# A minibinder against the helix and strand of an Lrp/AsnC regulator

A histidine stands among the threonines and leucines of a helix in the target, an Lrp/AsnC family transcriptional regulator from Streptomyces. That helix and a neighbouring strand formed the site for a 77-residue minibinder. All structures and binding effects described here were computed, and none was measured.

Target sequence: MEAEGDANCRAGQVIHQVECQPPGVARNTVHARLRRMAVEDALKPFSRRVDPAAPGYGLVAFMSLTMSQAEPESVHEGLLALPEVVEVHYTTGDADLLAHVVAKDTTDLHRITKAILAIDGVDRTSTAISLAEVIPYRPRSLLHRLANG

Starting binder: GPTVRFIRRFQVGELSAEMEVIARPEDADEVEDALDDLAAEVRGAGDDEQEAMGILVTYLNYLSKTPKASVKLTMSR

This is the structural model for those sequences.
């Protein structure tokens, strides 16, 4: 087996990134919408989620998935069958889905990656490792702001 | 700040794989050495697709610990 040449060893380019932050949304309109949502669903079970890192799932990855045009239901069912895929969003852009994946270690992530690629309709995965959870999922702090605000 | 971009491509059975690293210039030599090691290990796996993919995922995790680097592994049919 010949591993293809890594002759493209270095791109050698200097990249500067400029980030623009959008202006804030009008407070009254957003506030009214969030308050209505909070009243309807504020105490759903998500407020008591288990942290996957606590039971030994300390490796976190985000996977962008590209689907074939023909098989969205097969992809949905296949992802649902993998408990290590803890949430999935349909996205705009170059990929179709963004999956939040948890694994025990790299061997486990390899197994999960193979399983995802084996799902009929999944053509491509693009995986990045989460280095740290800088701000945790915290909808309760938003609900608190709306209730008091 | 300034960055250096590396791309290495591999064939794993019928899957195409691409490792992309964007890192600081001061880390470029270490990243390049790690990518050379990756290529040698994938070559050493020969036709063993499971071993080659495991090597790729291992290096994804390893390279991701490079300070302020962006690392991404893409697998395509």

The binder's helix 2 lay across the target's helix, from Thr106 past His110 to Lys114, and reached Thr127 and Ile129 on the strand. The binder's strand 3 paired with that strand, with Leu73, Met75 and the terminal Arg77 making backbone hydrogen bonds to the target's Thr127, Thr125 and Asp123, respectively. Each swap below was made in the binder and judged against the best design so far.

## Helix 2 and the binder's periphery

The predicted effect of Leu60→Trp was much weaker binding. Leucine, in helix 2, had rested against the target's Thr127 and Ile129, whereas the tryptophan design had no reliable docked position. The indole was probably too large for the space.

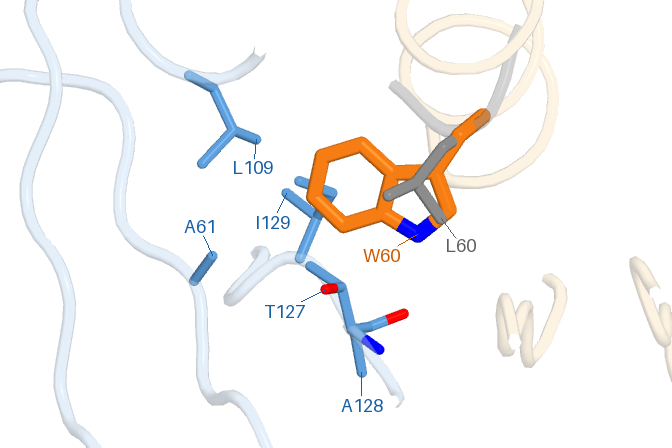
Leu60→Trp overlaid on the earlier pose near target Leu109, Thr127, Ala128 and Ile129, with the old side chain gray, the new one orange and the target's residues blue. In every panel, a dashed line is a polar contact in that particular model; the description keeps to bonds found in a majority of the models.

The predicted outcome of Pro2→Gln was essentially no change. The binder moved on the target, but neither residue made lasting contact from this N-terminal loop. The swap was not kept.

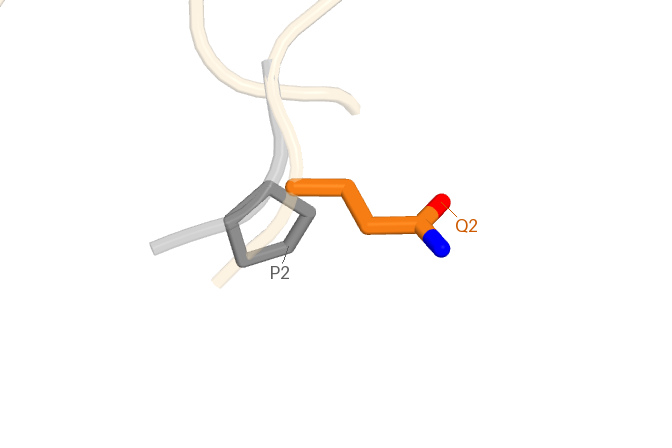
Pro2→Gln, with no target residue near enough to draw.

The design combining Ser70→Asn and Ser76→Ala was a stronger predicted binder, and both strand 3 swaps were carried forward. Position 70 stayed clear of the target. Ser76 had only grazed the target's Asp123 and Arg124, while in the shifted pose alanine settled against Arg124. A methyl group may suit arginine's aliphatic stem, but neither swap was tested alone.

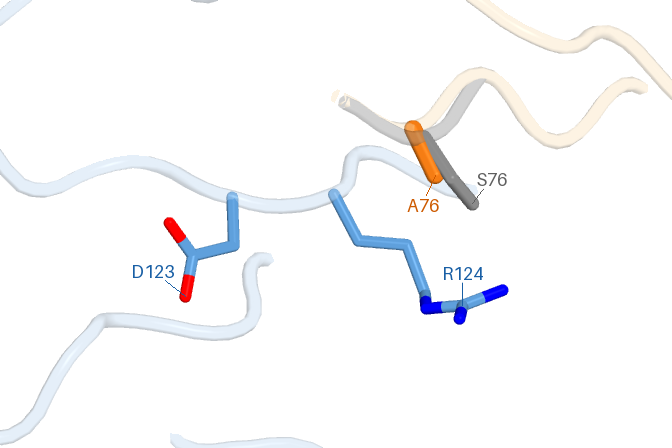
Ser76→Ala beside target Asp123 and Arg124.

Asn61→Arg was expected to weaken binding sharply. Asparagine, in helix 2, had touched the target's Thr106, and arginine reached Leu59 as well. However, the pose changed and the binder's Lys72 left the target's Ser126. A long, charged side chain may have fitted this corner only by displacing the binder.

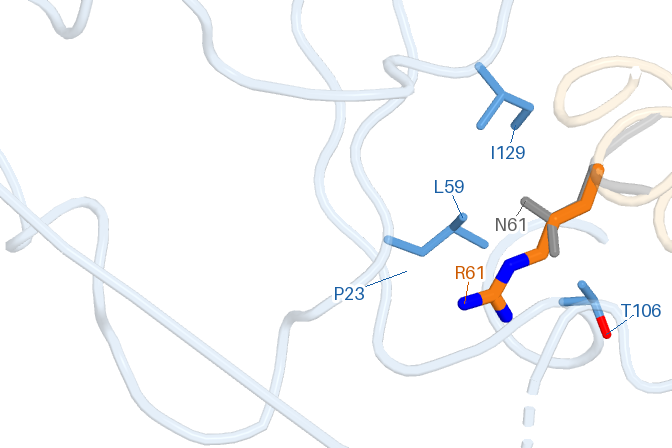
Asn61→Arg near target Pro23, Leu59, Thr106 and Ile129.

Carrying Pro67→Tyr, the modelled complex appeared more stable, and this became the best design so far. The pose shifted, but neither residue held a contact with the target, so the contacts left the gain unexplained. Replacing proline, which cannot donate a backbone hydrogen bond, may have helped the end of helix 2.

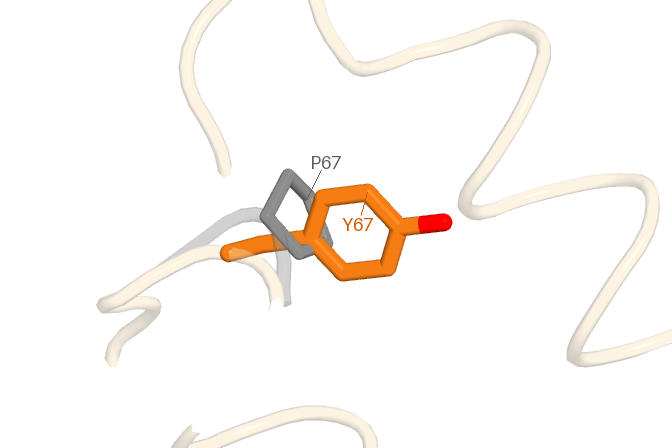
Pro67→Tyr, with no target residue close enough to show.

## The C-terminus and the middle of helix 2

Arg77→Glu appeared in the prediction to impair binding severely. Arginine had hydrogen-bonded to the backbone of the target's Leu117 and paired, backbone to backbone, with Asp123. Glutamate lost both bonds and only brushed Asp123, whose negative charge may have repelled it.

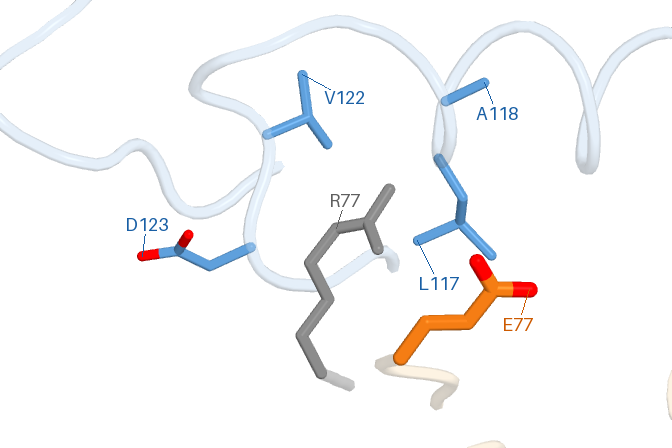
Arg77→Glu near target Leu117, Ala118, Val122 and Asp123.

Val57→Leu left computed binding about as strong as before, and valine stayed. Both side chains met the target's Leu109 and His110, with leucine exchanging Thr106 for Thr113. The binder's Gln50 gained hydrogen bonds to His110, while its Arg77 lost the backbone bond to Asp123. These changes may have cancelled out.

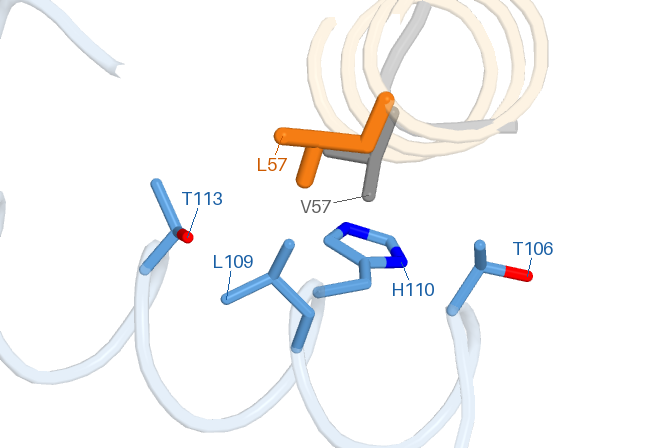
Val57→Leu among target Thr106, Leu109, His110 and Thr113.

## Strand 3 and its surroundings

For Leu73→Ile, the computed outcome was a loss in engagement. The backbone bond to the target's Thr127 survived, but the binder shifted. Its Leu15 reached the target's Leu117, and its Glu49 bonded to His110 and Lys114. Meanwhile, the binder's Met53 left Lys114 and its Val57 left Leu109 and His110. Branching nearer the backbone may have altered how strand 3 supported helix 2.

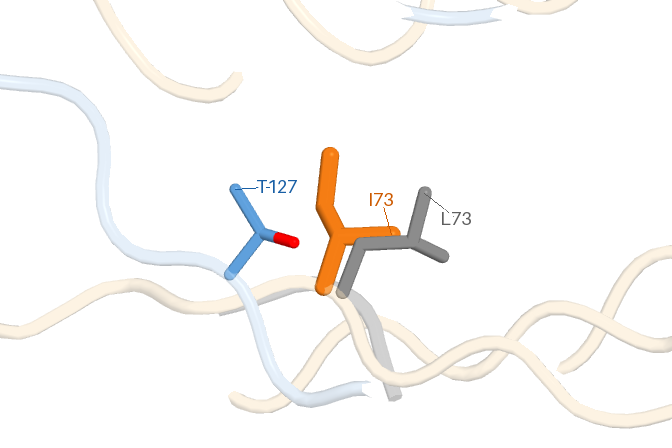
Leu73→Ile beside target Thr127.

The design with Thr58→Arg and Lys72→Gly was a far weaker predicted binder. In helix 2, arginine lost threonine's marginal contact with the target's Thr106. In strand 3, glycine gave up lysine's packing on Ser126 and only skimmed Thr127. The binder's Leu15, Glu49, Met53 and Val57 traded contacts as in the preceding design. Glycine often destabilizes strands, but the two swaps' effects could not be separated.

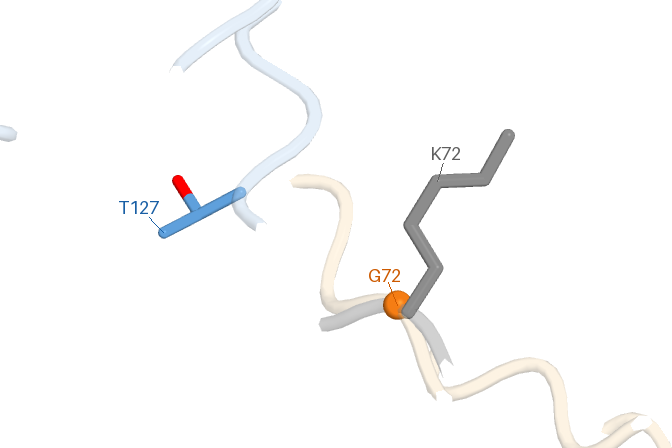
Lys72→Gly beside target Thr127.

Val71→Leu was expected to weaken binding. Both residues made only glancing contact with the target's Thr127 and Ala128, although the pose moved. The contacts offered no explanation, but valine's greater preference for strands may have mattered.

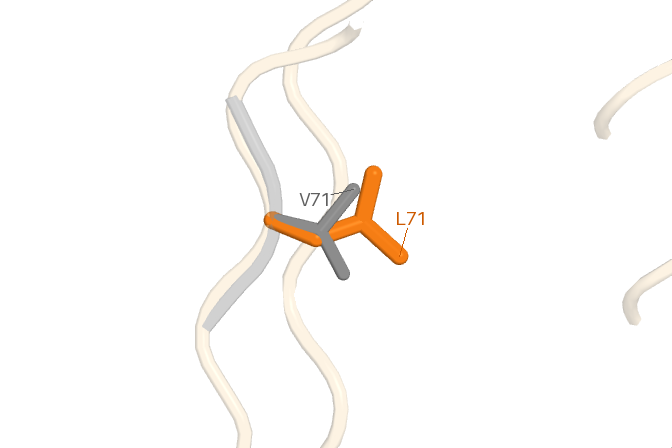
Val71→Leu, with no target residue within drawing range.

## Around His110 and Ile129

With Gln50→Asp, the computed complex appeared more stable, and the swap was retained. Glutamine, in helix 2, had simply leaned on the target's His110. Aspartate hydrogen-bonded to it through both backbone and side chain, and packed against Lys114 with a salt bridge. A short carboxylate seemed well matched to this basic pair, enough to outweigh the loss of the binder's Arg77 hydrogen bonds to Leu117 and Asp123.

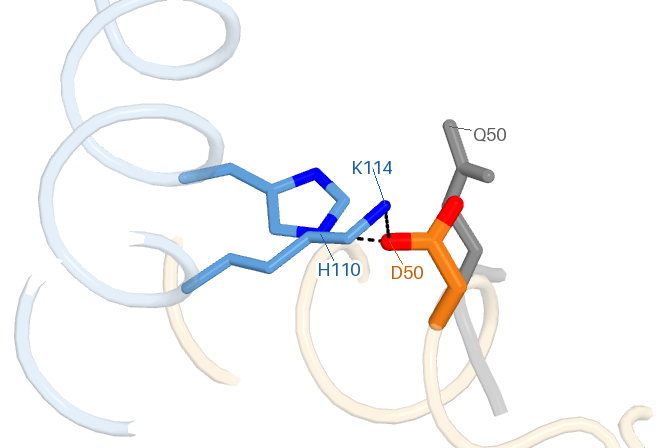
Gln50→Asp beside target His110 and Lys114.

Leu60→Lys appeared to impair modelled binding greatly. Leucine's packing against the target's Thr127 and Ile129 gave way to a complex with no dependable pose. Burying a charge on this largely nonpolar surface was probably costly.

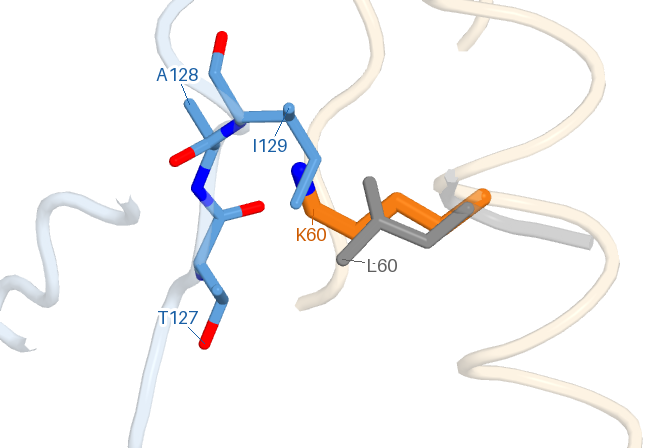
Leu60→Lys overlaid on the earlier pose near target Thr127, Ala128 and Ile129.

The expected effect of Arg77→Phe was a steep fall in binding. Arginine by then hardly reached the target's Asp123. Phenylalanine lay against His110, Thr113, Lys114 and Leu117 and made a backbone bond with Thr125, but the binder's Met53 lost Thr113 and its Met75 lost Leu117. The ring seemed to compete with the methionines for the same surface.

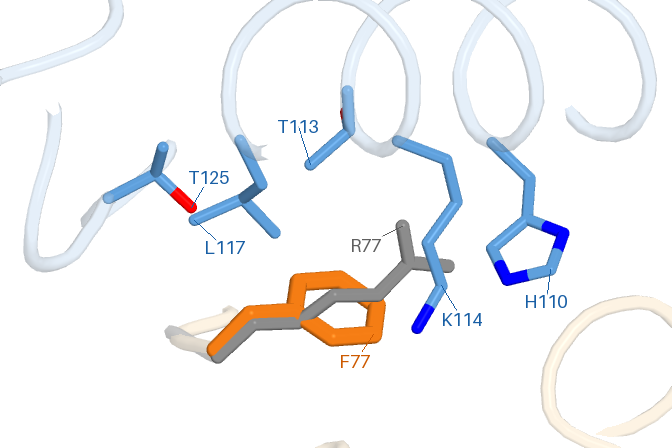
Arg77→Phe among target His110, Thr113, Lys114, Leu117 and Thr125.

## Along helix 2

Thr58→Ile brought no appreciable change in predicted engagement and was set aside. The pose shifted, but both residues stayed at the fringe of the target's Thr106, where extra hydrophobic surface presumably had little to cover.

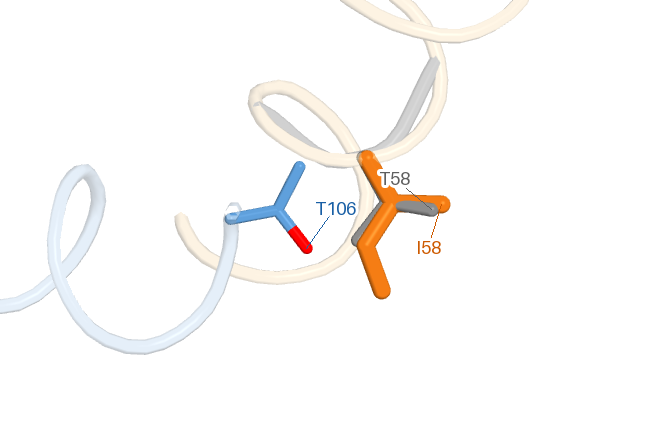
Thr58→Ile near target Thr106.

The Leu60→Tyr design was a much weaker predicted binder. Tyrosine traded the target's Thr127 for Ala128, kept Ile129 and hydrogen-bonded to its backbone. As the binder moved, its Leu15 met Leu117 and its Glu49 bonded to His110 and Lys114, but Asp50 lost its His110 bonds and its packing on Lys114. Accommodating the ring apparently disturbed the far end of the helix.

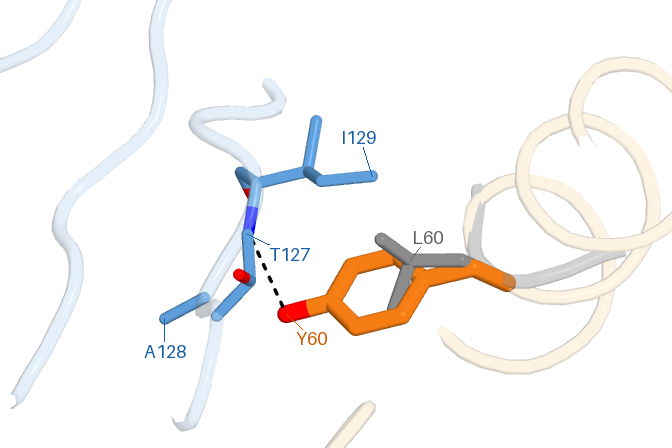
Leu60→Tyr near target Thr127, Ala128 and Ile129.

Leu60→Phe was expected to weaken binding, though less drastically than the other swaps at this position. It kept leucine's contacts and added the target's Ala128. The binder's Asn61 gained Ile129, while its Met53 lost Thr113. Even a purely nonpolar ring seemed too bulky, though it was tolerated better than larger or charged groups.

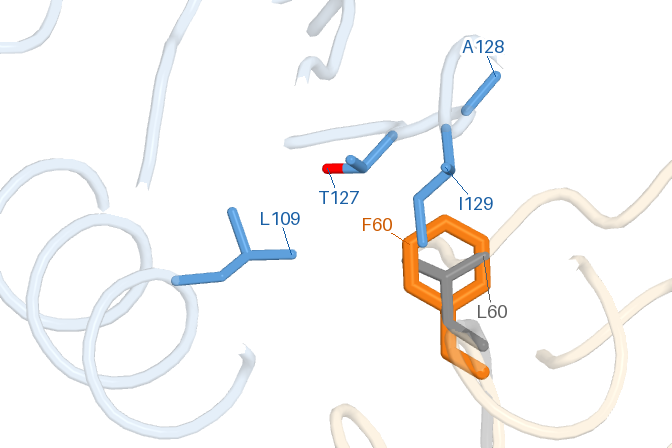
Leu60→Phe among target Leu109, Thr127, Ala128 and Ile129.

Carrying Val57→Trp, the modelled complex appeared far less stable. Tryptophan kept valine's contacts with the target's Leu109 and His110 and added Thr113 and Thr127. In the altered pose, the binder's Arg77 regained its hydrogen bonds, but Asp50 lost its backbone bond to His110 and its packing on Lys114, and Met53 left Thr113. A space that accepted leucine probably could not hold an indole.

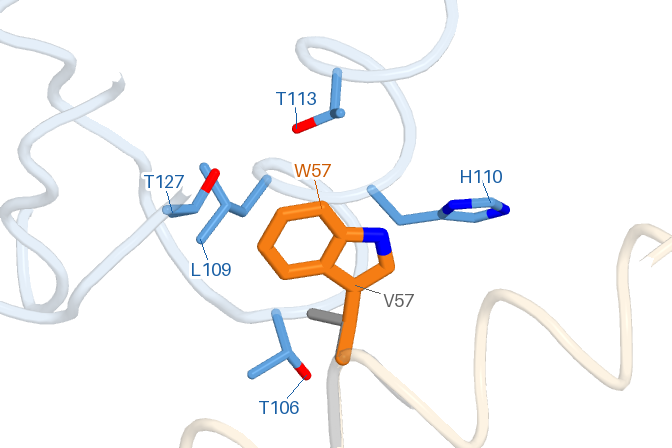
Val57→Trp among target Thr106, Leu109, His110, Thr113 and Thr127.

## The assembled interface

The best design overall carried Gln50→Asp, Pro67→Tyr, Ser70→Asn and Ser76→Ala. It had a confidently modelled interface and was predicted to bind far better than the starting design.

Final binder: GPTVRFIRRFQVGELSAEMEVIARPEDADEVEDALDDLAAEVRGAGDDEDEAMGILVTYLNYLSKTYKANVKLTMAR

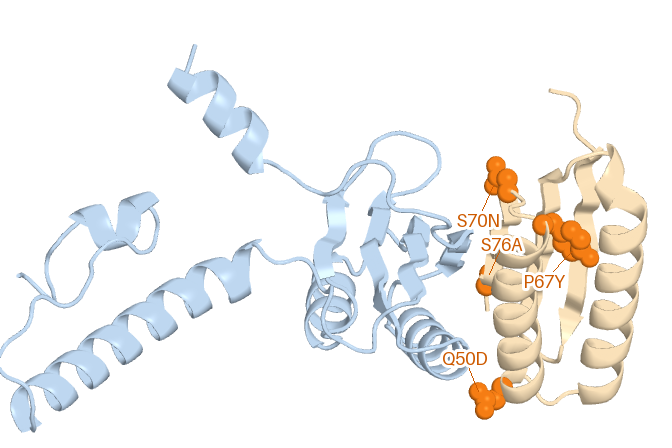
The final complex, with the target pale blue, the binder pale orange and the side chains changed from the start shown as orange spheres.

## What the target wants

On the binder's helix 2, the predictions favored aspartate at position 50, facing the target's His110 and Lys114, and moderately sized aliphatic residues further along. Valine or leucine suited position 57, against Leu109 and His110, and leucine suited position 60, against Thr127 and Ile129. Asparagine was preferred to arginine at 61, and tyrosine to proline at 67, away from the target. Met53, never swapped, covered His110, Thr113 and Lys114.

On strand 3, the favored design kept backbone pairing from Leu73 and Met75 to the target's Thr127 and Thr125, with Lys72 and Thr74 on Ser126 and Ala76 on Arg124. Valine at 71, leucine at 73 and arginine at 77 outperformed the replacements tried.

The predictions disfavored aromatic rings at 57, 60 and 77, positive charge at 60 or 61, and negative charge at 77. Larger side chains often touched more of the target while dislodging other binder residues, so an added contact had to be weighed against those lost elsewhere.